# Fitting a nanobody around a glycine on a DUF211 protein

Just past the end of a helix in our target sits a glycine. With no side chain to shield it, its backbone is open to a visiting protein, and around it lie lysines, prolines and an acidic loop. The target is a DUF211 domain-containing protein from Nitrososphaerota, and the binder is a nanobody.

Target sequence: MPEGSKIAISKIVFDILKPHIPPLVDFVTEIASVSGLEKVDATIVEVDADTDTVKLVVEGNDINLEKLKEVIKKTGAVIHSIDQVVAVKR

Starting nanobody: QVQLVESGGGLAQAGGSLRLSCAASGRLSSDAFTAWFRQPPGKEREFVAAGRFPYGYTYYADSVKGRFTISRDNAKNTVYLQMNSLKPEDTAVYYCAALDYDYSGSGRGYSYWGQGTQVTVSS

Here is the predicted structure of the unmutated complex.
Amino acid sequence: MPEGSKIAISKIVFDILKPHIPPLVDFVTEIASVSGLEKVDATIVEVDADTDTVKLVVEGNDINLEKLKEVIKKTGAVIHSIDQVVAVKR
Amino acid sequence: QVQLVESGGGLAQAGGSLRLSCAASGRLSSDAFTAWFRQPPGKEREFVAAGRFPYGYTYYADSVKGRFTISRDNAKNTVYLQMNSLKPEDTAVYYCAALDYDYSGSGRGYSYWGQGTQVTVSS
């Protein structure tokens, strides 16, 4: 990388399939514990018998995608897709 | 197919302990999301505890937090519920359930359920 040119991921939108447990508040709180995140915004977009489809928007200064995926998966969730990524040059 | 079989239920006195086992026959993936539910007499089935063990994740209902512990022995393909400081309110049929993401999840619910084991706590 050239000096003074760093590419950072500042926003990611996930399409998530999540068990009803843990509740959405606890799910968001667990994700928000990942360092480098400034905002975690989760919306339930579809409810099924034992799972929810969740739109998860995370924003931060330099998001660690692999760590974030790890935390999402440990709560029992499945990442269906990454629907948006914003990268910034710093 | 996977079958879940609960065992270890029975009678206990208030303040006592029991350990429930949920043995999986067949190929339950090591990272399956597993849970315990219970159905008290005359009530709806309610959540007790859940875990996803390769990731070190556990979650408990408020009514059992600090008293019950969910764990898994991967070598035995068995999930446990250690129940300490039992109360008469813990009387219920206890069910083990698993959501296996390799089962081609459709978002429909837990992939497997056990038949249940009775726990009765006398005062």

All structures and binding effects here come from computation, and none is a measurement. Numbering runs sequentially along each chain, without an antibody numbering scheme. Every mutation is in the nanobody, and each variant is built on and compared with the best design so far, called the template.

## CDR1 and the proline-rich stretch

Problem: Binder F33 rests against target P19, T75 and G76. Our budget only covers variants predicted to improve binding. Does F33Y qualify?

Solution: It qualifies; predicted binding goes up. Y33 keeps those contacts and adds a hydrogen bond to the backbone of target I21. The new hydroxyl probably finds a polar partner without disturbing the ring's fit. F33Y becomes the template.

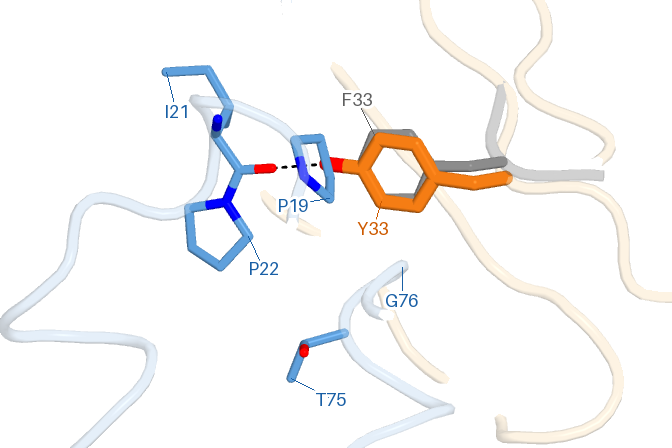
F33Y near target P19, I21, T75 and G76, with the old side chain gray, the new one orange and target residues blue. The close-ups each come from a single predicted structure, whose polar contacts are dashed; the discussion ignores those that don't recur across predictions.

## CDR2 and CDR3

Problem: Binder F53 has no lasting target contact, and G107 only grazes target L17. How does predicted affinity change with F53L/G107P?

Solution: It falls, and the template stays. The variant has no reliably modelled pose. Proline might restrict CDR3 awkwardly, but the two mutations are not separated here.

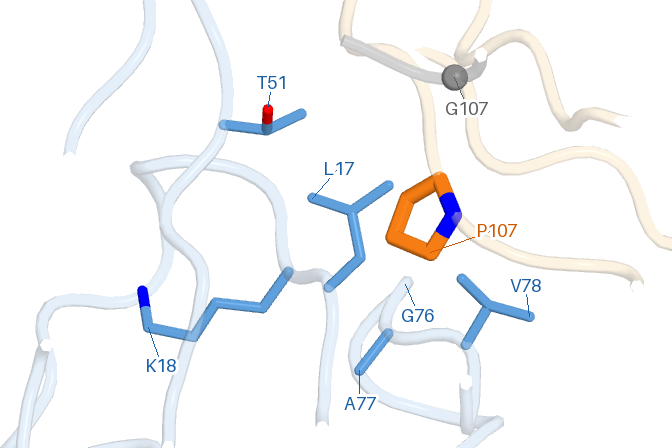
G107P, overlaid on the template's pose, near target L17, T51 and V78.

Problem: Binder S111, like F53, makes no steady contact, while G107 brushes target L17. Would F53L/G107P/S111D be expected to bind less well than the template?

Solution: Yes, far less well, with no dependable pose. The drop exceeds that of the pair alone, suggesting that the aspartate adds a penalty.

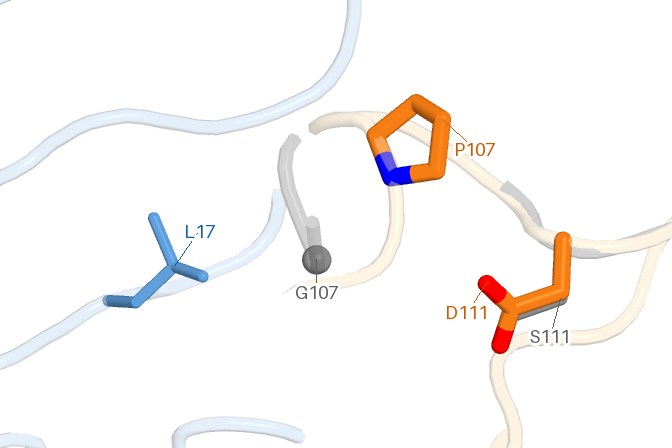
G107P and S111D, overlaid on the template's pose, with target L17.

Problem: Binder Y55 lies against target K73 and K74. Y59 covers target I21, P22, P23 and D26, and hydrogen-bonds to D26. Is Y55W/Y59E predicted to be better, worse or the same?

Solution: Much worse, and its placement is uncertain. Glutamate would remove a ring from a nonpolar patch and bring negative charge toward target D26, though the bulkier W55 may share the blame.

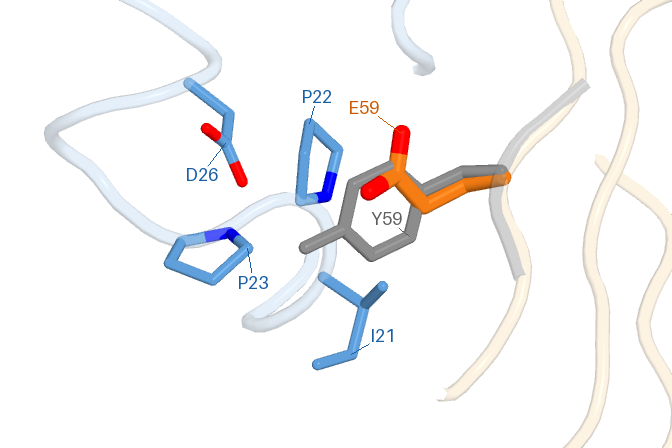
Y59E, overlaid on the template's pose, beside target I21, P22, P23 and D26.

Problem: Binder S111 has no regular partner on the target. Does S111D alone earn a place in our budget?

Solution: It doesn't; predicted binding goes down, and no clear pose emerges. The contacts offer no direct explanation. Neighboring binder Y110 touches target D50, so extra negative charge may be unwelcome in this region.

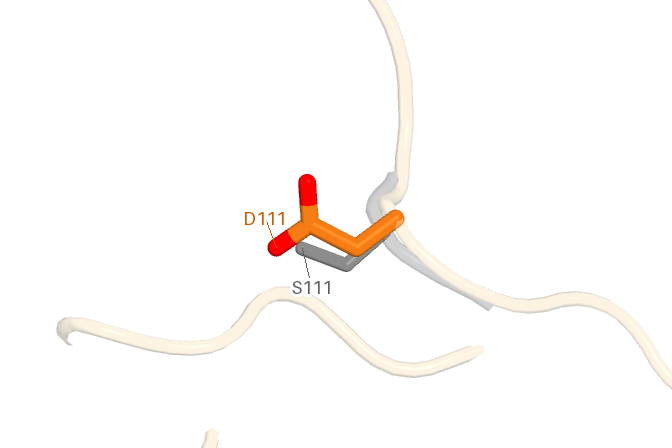
S111D, overlaid on the template's pose, with no target residue close enough to draw.

Problem: Binder Y59 spans target I21, P22 and P23 and hydrogen-bonds to target D26. What does Y59K do to predicted affinity?

Solution: It falls sharply, leaving no trustworthy pose. Lysine could in principle pair with target D26, but a flexible, charged chain is probably a poor substitute for a flat ring against isoleucine and proline.

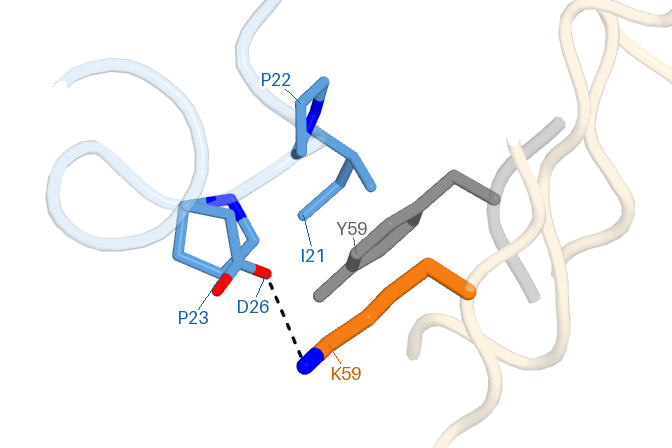
Y59K beside target I21, P22, P23 and D26.

## Around the acidic loop

Problem: Binder Y110 leans on target D50 and hydrogen-bonds to it through its own backbone. Would Y110R be expected to bind less well?

Solution: No, about as well, so the template is unchanged. R110 hardly reaches target D50, but binder S111 gains a hydrogen bond to it, and binder Y101 meets target A77. Meanwhile, binder R108 loses its packing on target D48 and its backbone bond to target T51. Gains and losses seem to cancel.

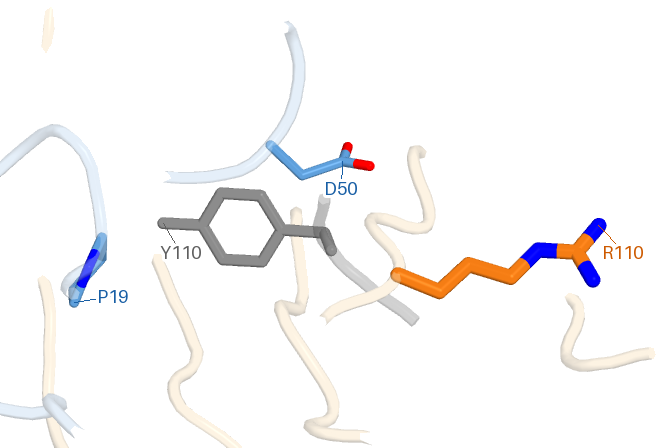
Y110R with target P19 and D50.

Problem: Binder Y33 touches target P19, T75 and G76 and bonds to the I21 backbone. Binder R108 forms a salt bridge with target D48 and hydrogen bonds with T51 and T53. Is Y33M/R108K predicted to be better, worse or the same?

Solution: Worse, without a settled pose. Methionine lacks the ring and hydroxyl, while lysine keeps the charge but offers fewer hydrogen-bonding options than arginine. Either could matter.

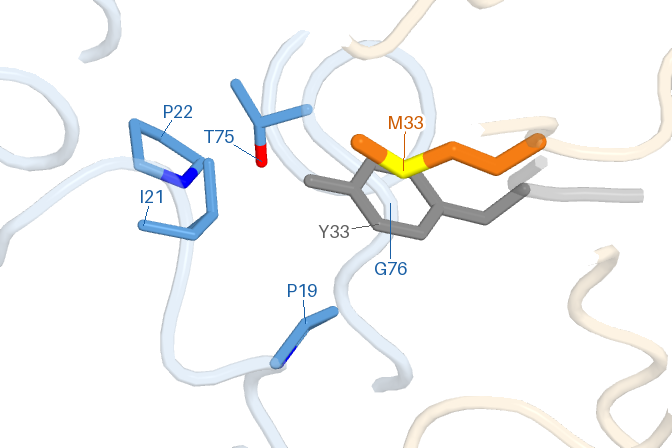
Y33M among target P19, I21, P22, T75 and G76.

Problem: Binder F53 and D102 have no steady target contacts, and G107 skims target L17. Does F53L/D102S/G107P qualify for the budget?

Solution: It qualifies; predicted binding goes up, and all three mutations enter the template. The mutated residues gain no contacts. Instead, binder R108 reaches target L17, and binder S111 replaces Y110 as a hydrogen-bond partner for target D50.

Since F53L/G107P fared worse on the same template, D102S makes the difference in this combination. It may reshape CDR3 or ease repulsion from the acidic loop, but the contacts don't settle which.

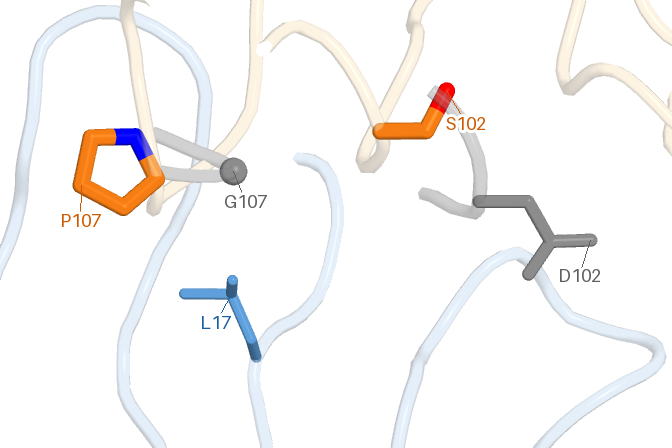
G107P and D102S with target L17.

Problem: Binder R108 now touches target L17, pairs with D48 and hydrogen-bonds to T51 and T53. Binder Y110 only brushes target D50. How does predicted affinity respond to R108S/Y110V?

Solution: It falls. S108 retains only a faint contact with target L17, V110 has no steady partner, and binder Y33 slips off target T75. Losing the arginine's network is the likeliest cause, although neither mutation is tested alone.

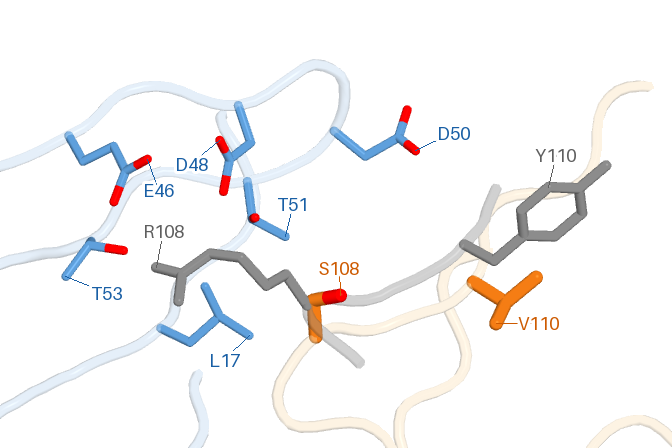
R108S and Y110V near target L17, D48, D50, T51 and T53.

## The helix and the neighboring strands

Problem: Binder Y55 rests on target K73 and K74, while G109 just grazes target D50. Would Y55G/G109L be expected to bind less well than the template?

Solution: No, it is predicted to bind better, and it becomes the template. G55 keeps only a light touch on target K74, L109 settles against target L17 and T51, and the pose shifts. Binder R52 gains hydrogen bonds to the backbone of target G76 and A77, and binder Y57 reaches target E30. Binder Y59 gives up target P23 and its bond to D26, and binder Y33 leaves target T75.

Leucine plausibly adds nonpolar packing while glycine makes room for the move, but the credit belongs to the pair.

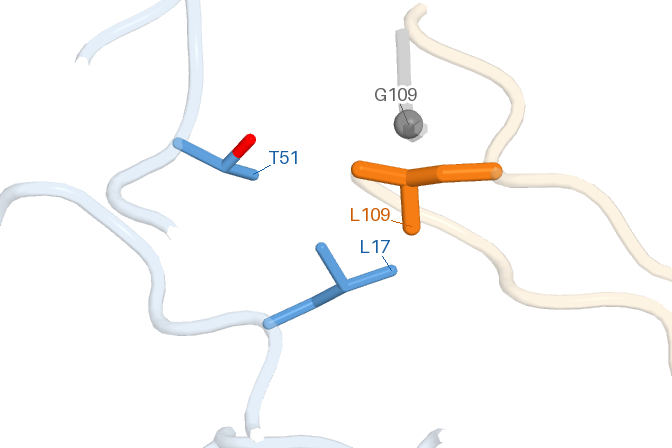
G109L beside target L17 and T51.

Problem: Binder Y33 now sits on target P19 and G76, still bonded to the I21 backbone. Is Y33W predicted to be better, worse or the same?

Solution: Far worse, with no convincing pose. Tryptophan is aromatic too, but it is probably too wide for this spot, and it cannot place a hydroxyl where tyrosine does.

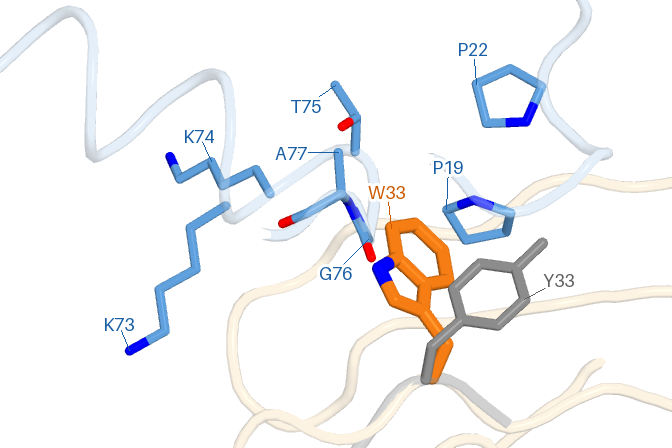
Y33W, overlaid on the template's pose, near target P19, P22, T75 and G76.

Problem: Binder Y57 lies along target E30, V71, K74 and T75, with a backbone-to-backbone bond to K74. Binder Y59 covers target I21, P22 and T75 and hydrogen-bonds to E30. Binder Y33 holds target P19, I21 and G76. Does Y33M/Y57H/Y59L make the budget?

Solution: It doesn't; predicted binding drops steeply and the pose is unresolved. Replacing all three tyrosines probably sacrifices both broad packing and hydrogen bonds, though their shares cannot be separated.

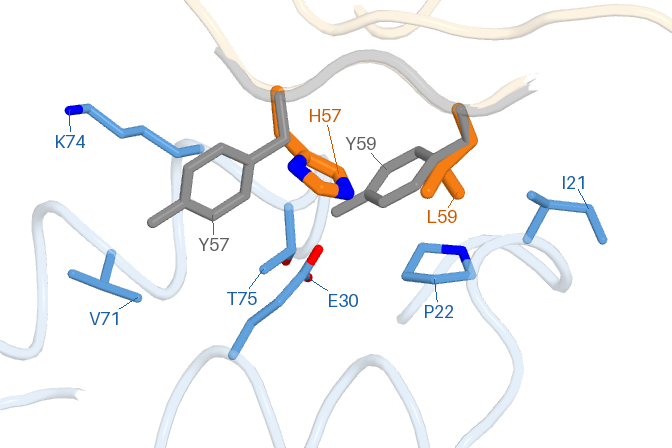
Y59L and Y57H, overlaid on the template's pose, near target I21, P22, E30, V71, K74 and T75.

Problem: Binder R52 hydrogen-bonds to the backbone of target K73, G76 and A77. Binder Y33 bonds to target I21, and Y57 lines the target helix at V71, K74 and T75. What happens to predicted affinity with Y33F/R52N/Y57F?

Solution: It falls. F57 preserves the tyrosine's contacts, but F33 loses the bond to target I21, and the shorter N52 keeps its bond to target K73 while losing those to G76 and A77. These missing bonds are the probable cost, consistent with the earlier gain from F33Y.

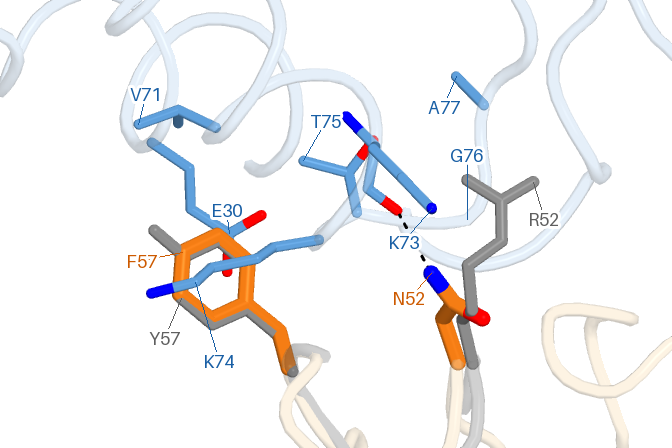
Y57F and R52N near target E30, V71, K73, K74, G76 and A77.

Problem: Binder Y33 combines packing on target P19 and G76 with a bond to the I21 backbone. Would Y33Q be expected to bind less well?

Solution: Yes, much less well, and it cannot be placed with confidence. Glutamine can form hydrogen bonds, but it likely lacks the reach and flat surface needed here.

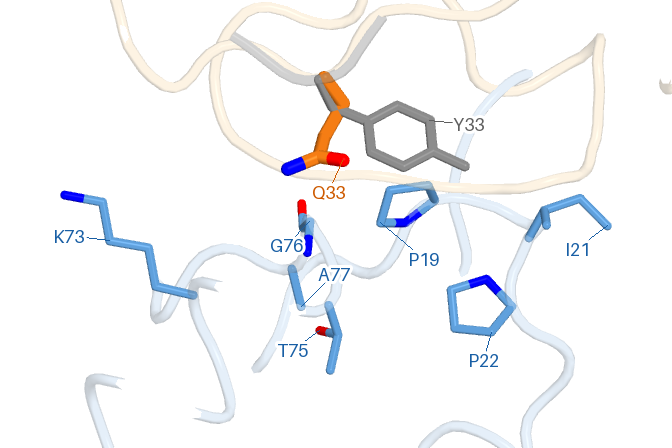
Y33Q, overlaid on the template's pose, near target P19, I21 and G76.

Problem: Binder Y57 covers target V71, K74 and T75, and Y59 touches target I21 and P22 while bonding to E30. Is Y57S/Y59F predicted to be better, worse or the same?

Solution: Far worse, with no reliable pose. Serine would leave much of the helix patch uncovered, and phenylalanine has no hydroxyl for target E30. Both losses may contribute.

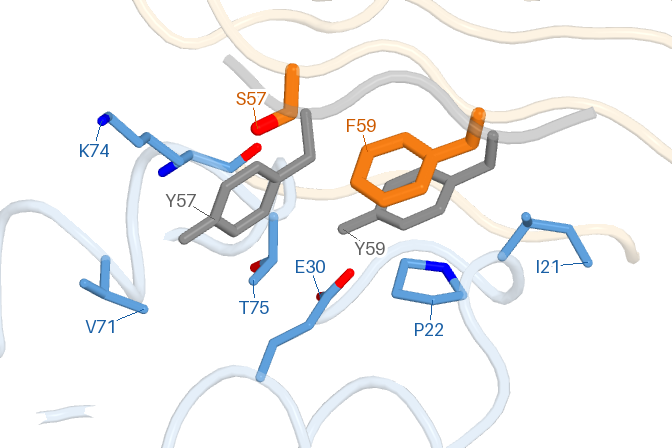
Y59F and Y57S, overlaid on the template's pose, near target I21, P22, E30, V71, K74 and T75.

Problem: Binder G56 brushes target K74, Y57 lies on the same helix, and S111 hydrogen-bonds to target D50. Is G56K/Y57K/S111D worth our budget?

Solution: It isn't; predicted binding plunges, and the pose is undetermined. The lysines would approach target K74 and the aspartate would face target D50, so like charges may repel at both places. The ring at binder position 57 is lost as well.

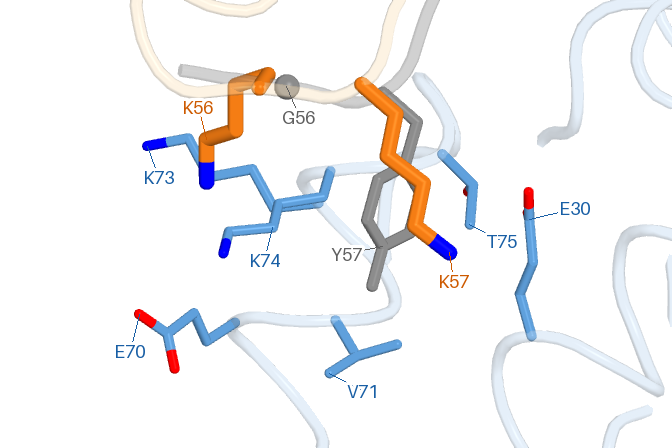
Y57K and G56K, overlaid on the template's pose, near target E30, V71, K73 and K74.

Problem: Binder Y101 rests on target L17 and V78 and hydrogen-bonds to H80. How does Y101T change predicted affinity?

Solution: It holds steady, and the template is kept. T101 touches only target V78, but binder L109 now reaches V78 too, and binder L99 trades target D50 for T51. The neighboring leucines seem to compensate for the missing ring.

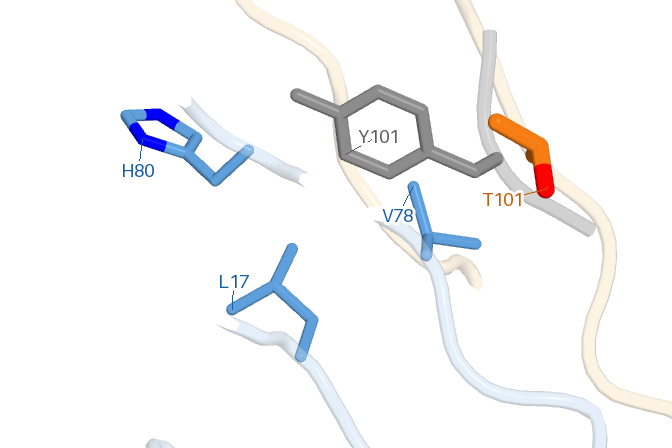
Y101T beside target L17, V78 and H80.

## What this target wants

The best design carries F33Y/F53L/Y55G/D102S/G107P/G109L. It is predicted to bind far better than the start, with moderate confidence in the modelled interface.

Final nanobody: QVQLVESGGGLAQAGGSLRLSCAASGRLSSDAYTAWFRQPPGKEREFVAAGRLPGGYTYYADSVKGRFTISRDNAKNTVYLQMNSLKPEDTAVYYCAALDYSYSGSPRLYSYWGQGTQVTVSS

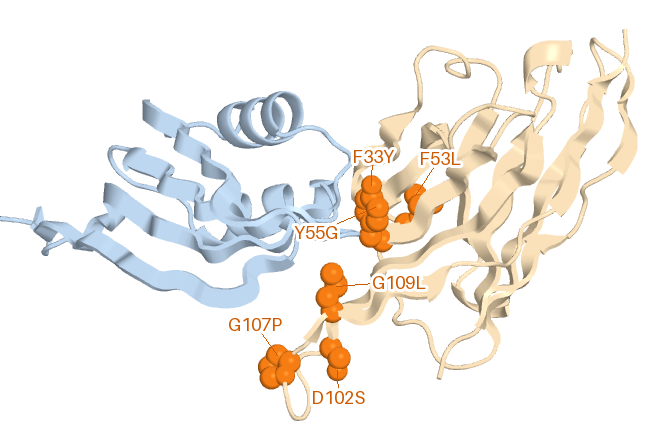
The whole final complex, with the target pale blue, the binder pale orange and side chains that differ from the start as orange spheres.

The predictions favor a tyrosine at binder position 33, with its ring on target P19 and G76 and a hydrogen bond to the I21 backbone. They also favor the reach of binder R52 to the backbone around that glycine, an aromatic ring at 57 along the helix, and a tyrosine at 59 spanning target I21, P22 and E30. The evidence for 52 and 57 comes from combined mutations. Binder F47 adds packing on target I21, and binder D31 pairs with target K73.

In CDR3, the predictions favor leucine at 109 against target L17 and T51, together with glycine at 55 in CDR2. Binder L99 covers target P19, while binder S111 and framework W113 supply uncharged hydrogen bonds to target D50. Binder positions 101 and 110 each tolerate the one substitution tried alone. Arginine at 108 looks worth keeping, though it is not among the final model's main contacts.

The predictions disfavor aspartate at binder 111 and, in the combination tested, at 102. They also argue against tryptophan or glutamine at 33, charged side chains at 59, and giving up the rings that cover the target's helix and prolines.